# Mutating a nanobody against the helical face of EspC

A lone tryptophan stood among the many aspartates and glutamates of a largely helical site on EspC, an excreted virulence factor associated with type VII (ESX) secretion in Propionibacteriales. The binder modelled against this site was a nanobody (VHH).

Target sequence, possibly one domain of the protein: MSKRVSPEEIRASATELEKVADRLDDEFDAFLNRVYDIGPAAGEAEMVGQVVGSGLDEAEVVVIEAVESVVDGLHWFVEALRIMADTYEAAEDQNVQHVEEAWPGD

Starting nanobody: EVQLVESGGGLVQAGGSLGLSCSASGLTVSDVTMGWYRQAPGKQREFVARISKSGYKRYADTVKGRFTISRDNAKNTVYLQMNSLKPEDTAVYYCSSRHGAQPIYWGQGTLVTVSS

Predicted complex (target, then binder):
Amino acid sequence: MSKRVSPEEIRASATELEKVADRLDDEFDAFLNRVYDIGPAAGEAEMVGQVVGSGLDEAEVVVIEAVESVVDGLHWFVEALRIMADTYEAAEDQNVQHVEEAWPGD
Amino acid sequence: EVQLVESGGGLVQAGGSLGLSCSASGLTVSDVTMGWYRQAPGKQREFVARISKSGYKRYADTVKGRFTISRDNAKNTVYLQMNSLKPEDTAVYYCSSRHGAQPIYWGQGTLVTVSS
Repeated sequence: MSKRVSPEEIRASATELEKVADRLDDEFDAFLNRVYDIGPAAGEAEMVGQVVGSGLDEAEVVVIEAVESVVDGLHWFVEALRIMADTYEAAEDQNVQHVEEAWPGD
Repeated sequence: EVQLVESGGGLVQAGGSLGLSCSASGLTVSDVTMGWYRQAPGKQREFVARISKSGYKRYADTVKGRFTISRDNAKNTVYLQMNSLKPEDTAVYYCSSRHGAQPIYWGQGTLVTVSS
């Protein structure tokens, strides 16, 4: 009888997934900073930070864009889990209410 | 040509608030990931906040709960609302754009000074 997943368990899963998604996003951002010129804003401080991004081949472009899509998808899924938890919680509250109304104490 | 122009920097007392703007041209802010970074004198540039094209917002731990990133697609502008400012928030703040394998674009920066 404990096959049902509680809203709290769903939210905990969403939080753990969010940690993974956020770490991947940060590592992806750090990778792009190393591949591309992420020098000081205005590009004035050395111009040396301008790494030629034109060295990426088509396969590298596809992989980079795929990673970005995965990060976006994971973040979307975190939100979906939280919405699902809210939905289950609302349904549980209605069920408790109906039982209480059907059992007014004789 | 992509241009990102930050504005709104200035001097503010600790505990105060300040709002930054980043106006974009040459790209559509809702099609890319937009971000804010900051660099204090003598330190490396650090991440502050990011908003994805779908609107997911990410914050550095040091600013979470105090700063809010947002965007106005009609004005093609991204904002950083900074509340409960501390002297440690003193830095040049930069707006950036990130989209797949395209070059990352940076603004020229706007200085925020938080006095104690």

Every structure and every effect on binding here was computed by a predictive model, not measured. Numbering runs sequentially along each chain and follows no antibody scheme.

In the starting model, the binder's CDR2 loop faced acidic target residues from E18 to D29. CDR3 reached target D25, D29 and a hydrophobic patch around F28 and L32, while the framework met D29 and the target loop around I38. Each design was made from and compared with the best so far, called the reference.

## 1. R50N

R50N, in CDR2, came out behind in the prediction. The arginine had formed salt bridges with target D25, D26 and D29, whereas asparagine only grazed D25. Binder Y56 and R58 picked up some packing, but this apparently could not replace a long, positive side chain among carboxylates.

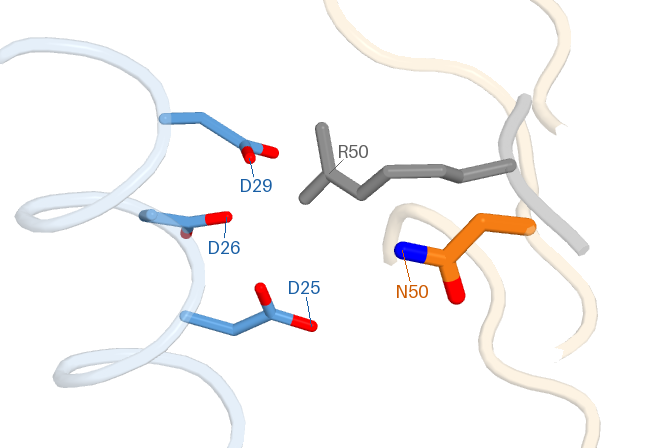
R50N beside target D25, D26 and D29, with the old side chain in gray, the new one in orange and target residues in blue. In every panel, a dashed line is a polar contact in that particular model; some don't hold up in repeat predictions, and the text doesn't count them.

## 2. Y56V+G100N

Y56V+G100N was predicted to bind more weakly. In CDR2, Y56 had hydrogen-bonded to target E18 and D22 and rested against H75. In CDR3, the G100 backbone had bonded to target E68. The mutant could not be placed reliably, and neither mutation could be singled out as the cause.

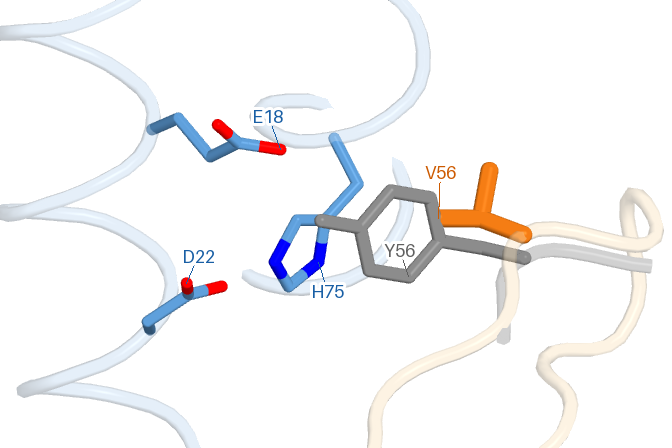
Y56V with target E18, D22 and H75.

## 3. R58V

R58V brought a large predicted loss. This CDR2 arginine had lain against target D22 and paired its charge with D22 and D26. No dependable pose emerged for the mutant, but a short, neutral valine cannot form salt bridges, which probably explained the cost.

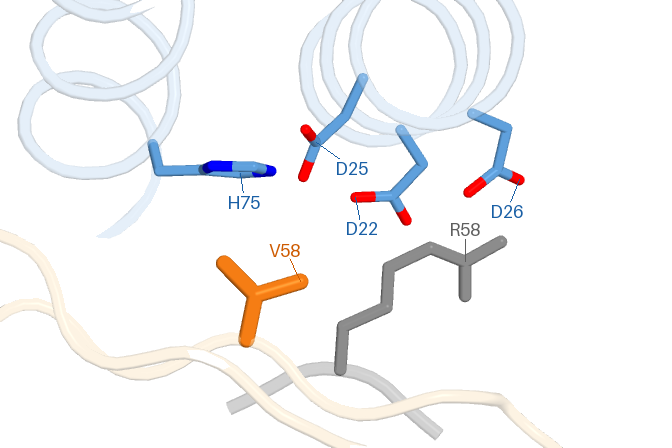
R58V with target D22, D25, D26 and H75.

## 4. S52M

S52M was predicted to bind more tightly and became the reference. The CDR2 serine had only brushed target D72, while methionine packed against target D25. The longer, flexible side chain plausibly filled space that serine had left open, since even acidic residues offer carbon atoms to pack against.

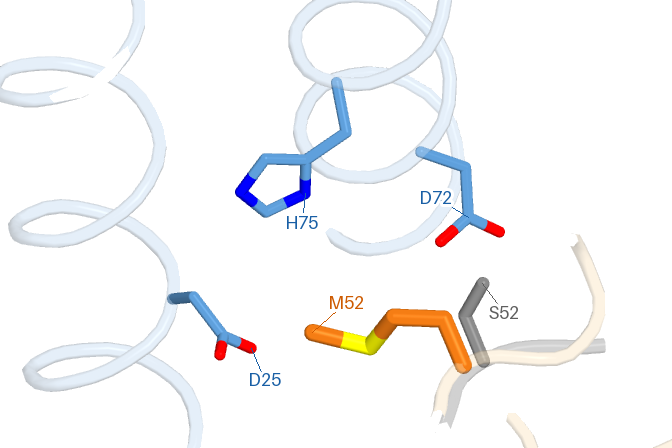
S52M near target D25, D72 and H75.

## 5. H99Y

H99Y, in CDR3, left predicted binding about level and was not kept. Histidine had scarcely reached target E68, and tyrosine found no lasting partner. The binder shifted, gaining contacts that included a hydrogen bond from T33 to target E68 and M52 packing against target V71. Meanwhile, binder G100 and A101 lost their backbone bonds to the target, so the changes may have cancelled.

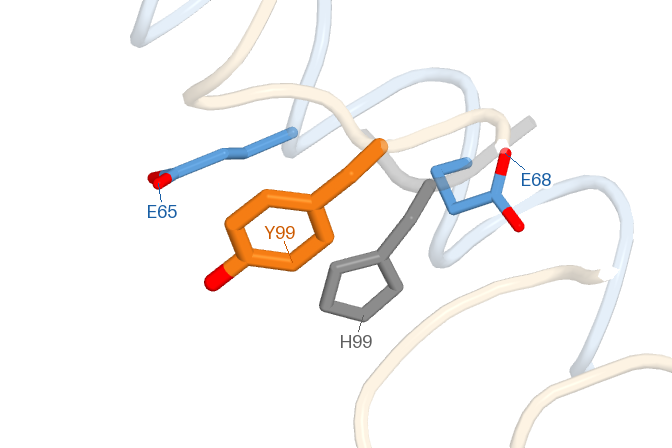
H99Y near target E65 and E68.

## 6. Y105D

Y105D made little difference to the prediction, and the reference stood. Neither residue at this CDR3 position held a steady contact with the target, which may be why an extra negative charge was tolerated despite the acidic site.

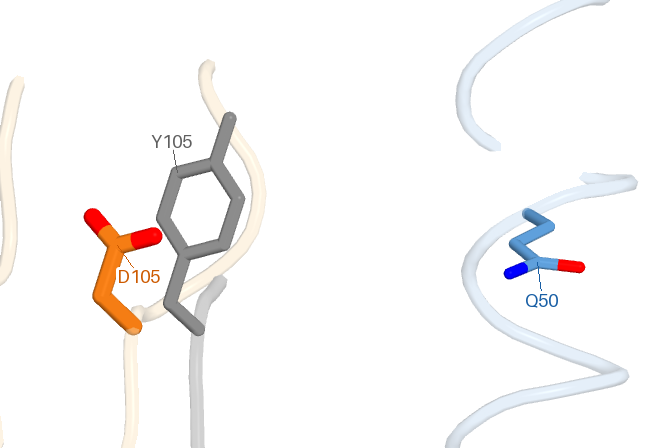
Y105D with target Q50.

## 7. R98M

R98M was expected to reduce affinity sharply. This CDR3 arginine had done double duty, forming salt bridges with target D25 and D29 while packing against F28 and L32. Methionine offers a long nonpolar chain without the charge, and the mutant had no trustworthy pose. Hydrophobic bulk alone therefore seemed insufficient here.

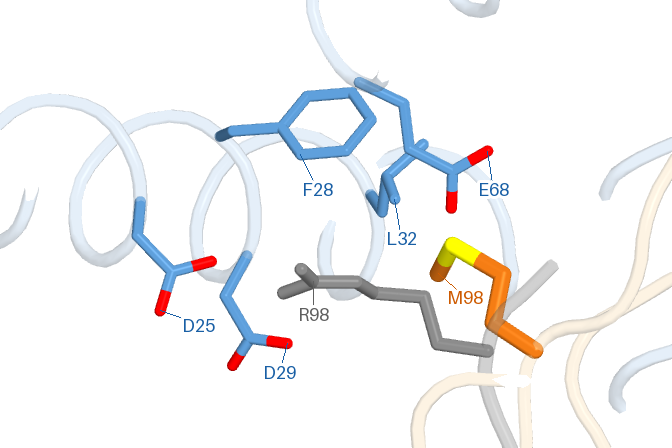
R98M laid onto the earlier design's pose, with target D25, F28, D29, L32 and E68.

## 8. G100S

G100S gave a predicted loss. Serine packed against target E65 and E68, but glycine's backbone hydrogen bond to E68 disappeared. The pose moved, and binder A101 lost both its backbone bond to target Y36 and its packing against V61. Adding a side chain may have unsettled how this part of CDR3 was seated.

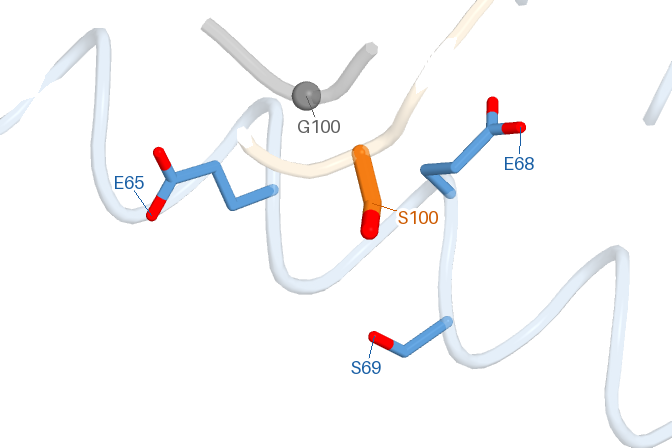
G100S beside target E65, E68 and S69.

## 9. R58K

R58K came out roughly even in the prediction and was not adopted. Lysine kept the salt bridges to target D25 and D26, along with packing against D22 and a hydrogen bond to its backbone. The D22 salt bridge went, while binder Q102 gained a backbone bond to target Y36. Set beside R58V, this suggested that a long, positive side chain mattered more than arginine itself.

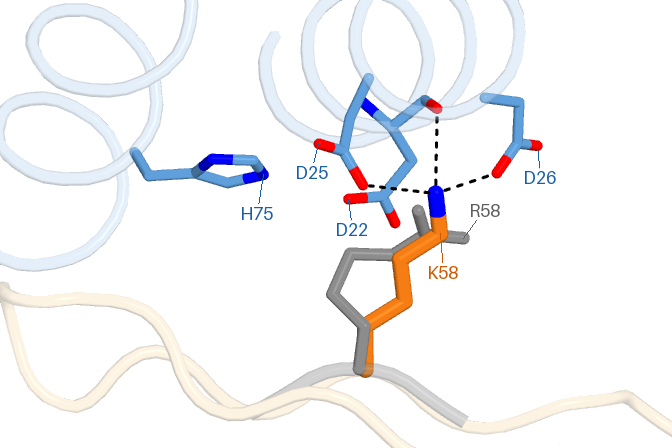
R58K with target D22, D25, D26 and H75.

## 10. R98S+Q102V

R98S+Q102V fell far behind in the prediction. Serine retained none of the arginine's salt bridges or packing, and valine lost the glutamine's faint contact with target Y36. As the binder shifted, its S54 gained a hydrogen bond to target D72, but Y37, Y94 and A101 each lost target contacts. Removing R98 was the likelier cause, given R98M, although Q102V was never tried alone.

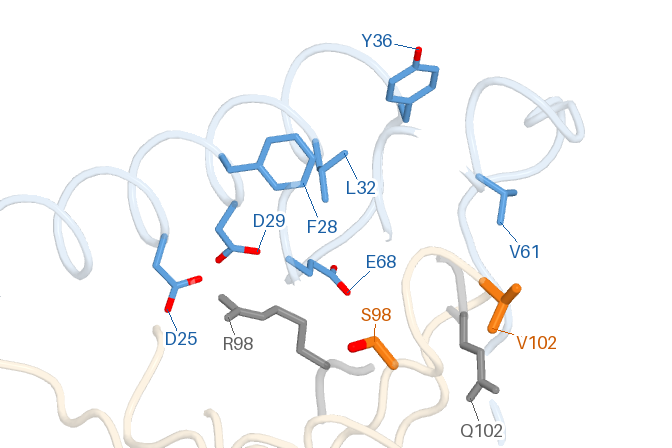
R98S+Q102V with target D25, F28, D29, L32 and Y36.

## 11. Y56L+R98W

Y56L+R98W was predicted to diminish binding greatly, and no reliable complex emerged. Leucine could not reproduce the tyrosine's hydrogen bonds to target E18 and D22. Tryptophan might suit target F28 and L32 chemically, but it offers no charge to D25 and D29. The result resembled R98M, with the leucine's share unknown.

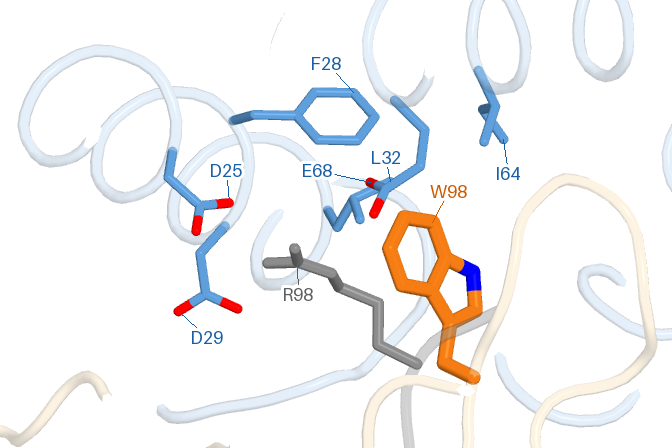
R98W among target D25, F28, D29, L32, I64 and E68.

## 12. Y56P

Y56P produced a predicted gain and was carried forward with S52M. Proline gave up the hydrogen bonds to target E18 and D22 and sat against H75 and W76. Binder M52 also gained packing against target H75, and S54 a hydrogen bond to target D72. Proline's ring often packs well on aromatic faces, and its rigidity may have helped seat CDR2.

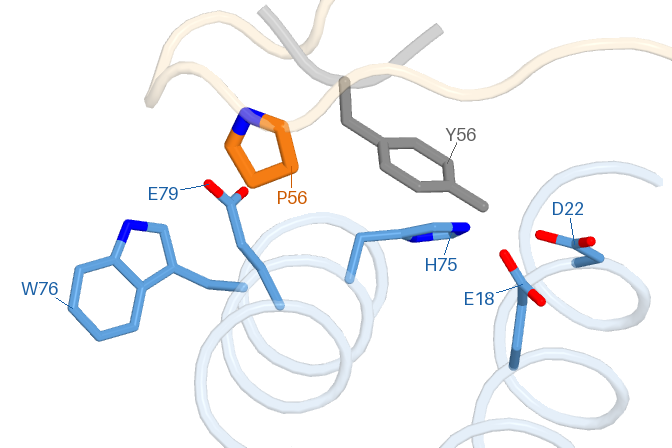
Y56P with target E18, D22, H75, W76 and E79.

## 13. S54K+P103Q

A large predicted loss followed S54K+P103Q. Lysine traded the serine's hydrogen bond to target D72 for packing against D72 and W76. In CDR3, glutamine lost the proline's contact with target Y36. The pose shifted too, separating binder A101 from target V61 and binder I104 from target L32. Either mutation could have been responsible, but adding positive charge was evidently no guarantee of improvement.

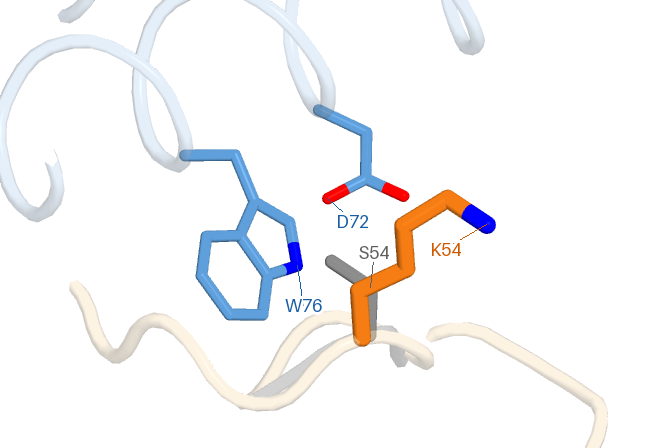
S54K beside target D72 and W76.

## 14. R98Y+A101V

R98Y+A101V was predicted to bind much more weakly, and its placement was uncertain. Tyrosine could not replace the arginine's salt bridges to target D25 and D29, a likely cause given the earlier designs. Valine might also have crowded the spot where alanine had met target V61 and I64.

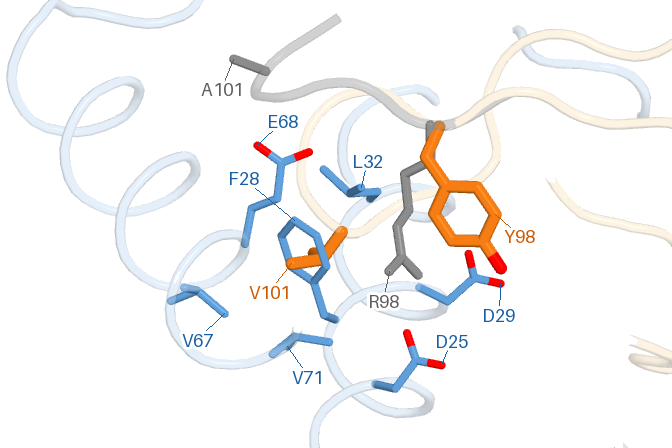
R98Y+A101V laid onto the earlier design's pose, with target D25, F28, D29, L32, V67, E68 and V71.

## 15. R50Y

R50Y came out far behind in the prediction. In the reference, arginine had packed against target D25 and formed salt bridges with D25 and D29. The mutant yielded no convincing pose. With both a small amide and a large aromatic disfavored, this position appeared to need its positive charge.

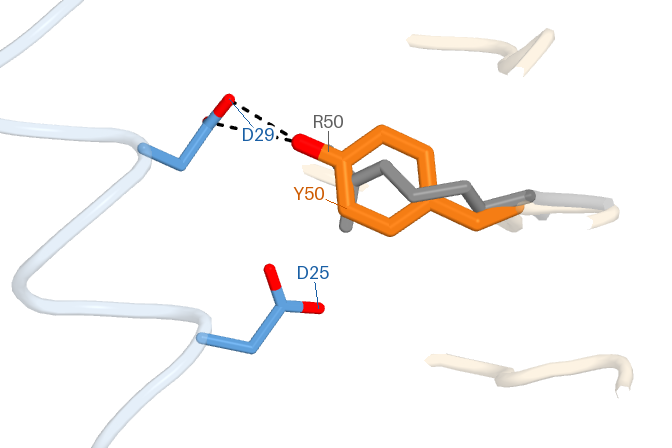
R50Y with target D25 and D29.

## 16. Y105L

Y105L was expected to enhance affinity and joined S52M and Y56P in the reference. Neither tyrosine nor leucine touched the target consistently, so the contacts did not explain the gain.

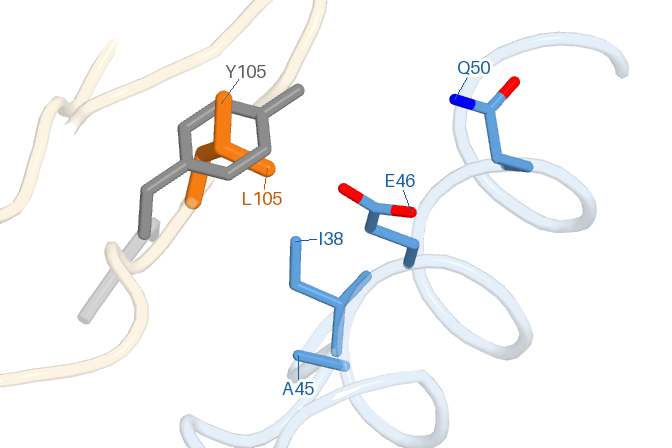
Y105L with target I38, A45, E46 and Q50.

## 17. S54D+G100S

S54D+G100S showed a large predicted loss. S54 had hydrogen-bonded to target D72 through both side chain and backbone, whereas aspartate put a like charge beside it. Binder S100 made more contact than glycine had, bonding to target Y36 and E68 and packing against I64 and E65. Repulsion at D72 was a plausible cause, but G100S alone had fallen behind on an earlier reference and may have contributed.

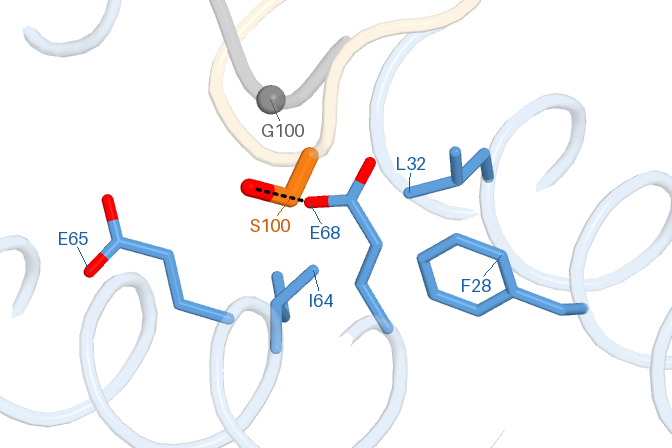
G100S, with the old binder laid onto the new pose, near target F28, L32, I64, E65 and E68.

## 18. S54Q+R98Q

S54Q+R98Q was expected to reduce affinity greatly, and the model could not settle on a pose. Glutamine at binder position 98 could offer hydrogen bonds but no salt bridges to target D25 and D29. At position 54, it may have been too long to mimic serine's bonding to target D72. The effects could not be separated.

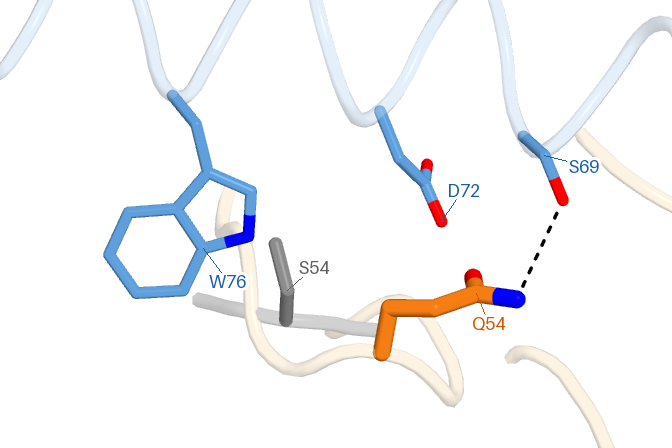
S54Q near target S69, D72 and W76.

## 19. T33N+H99Y

T33N+H99Y was predicted to boost binding and became the reference. In CDR1, T33 had lacked a stable partner, but asparagine packed against target E68 and hydrogen-bonded to its side chain and backbone. Y99, like the histidine, made no steady contact. The pose shifted, bringing binder Y37 against target D29, while binder K53 bonded to target S69 and leaned on D72. Because H99Y had earlier been neutral, N33 seemed the likelier contributor, though it was never tried alone.

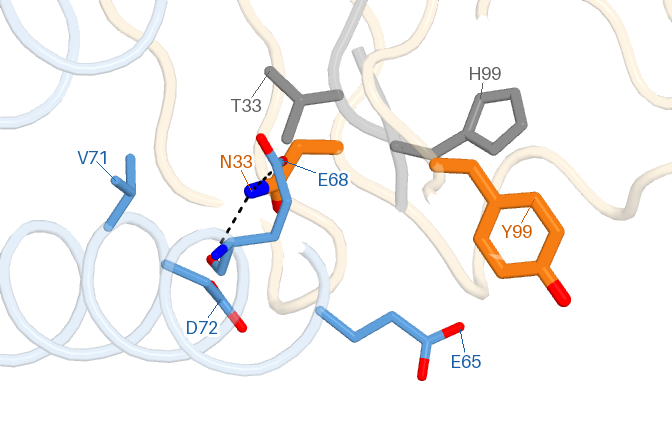
T33N+H99Y with target E65, E68, V71 and D72.

## The final design

Design 19 was the best overall, carrying T33N+S52M+Y56P+H99Y+Y105L. It came out far ahead of the starting nanobody in the prediction, with a confidently modelled interface.

Final sequence: EVQLVESGGGLVQAGGSLGLSCSASGLTVSDVNMGWYRQAPGKQREFVARIMKSGPKRYADTVKGRFTISRDNAKNTVYLQMNSLKPEDTAVYYCSSRYGAQPILWGQGTLVTVSS

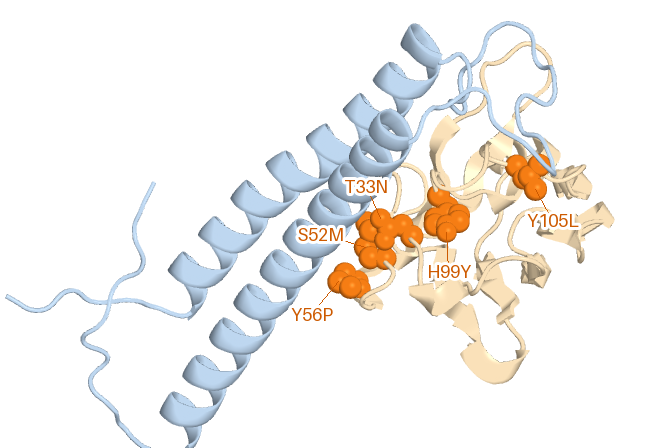
The whole final complex, with the target in pale blue, the binder in pale orange and side chains that differ from the start as orange spheres.

## What this target wants from a binder

Above all, the predictions favored long, positive side chains facing target D22, D25, D26 and D29, supplied by binder R50, R58 and R98. Every design that removed one of these charges fell behind, while lysine was tolerated at position 58. In the final model, R98 also paired with target E68 and packed against F28 and L32.

Around this core, the predictions favored nonpolar packing from binder M52 on target V71, D72 and H75, and from binder P56 on target H75 and W76. Small polar side chains appeared to suit the nearby carboxylates, with binder S54 at target D72 and binder N33 at target E68, although both were changed only in pairs. Binder Y37, R45, K53 and I104 completed the interface, and leucine was preferred at position 105 for no visible reason.

The predictions argued most clearly against neutral replacements for the core arginines, whether small, polar or bulky. They also disfavored replacing binder G100 and, less certainly, putting a charged or longer side chain at position 54.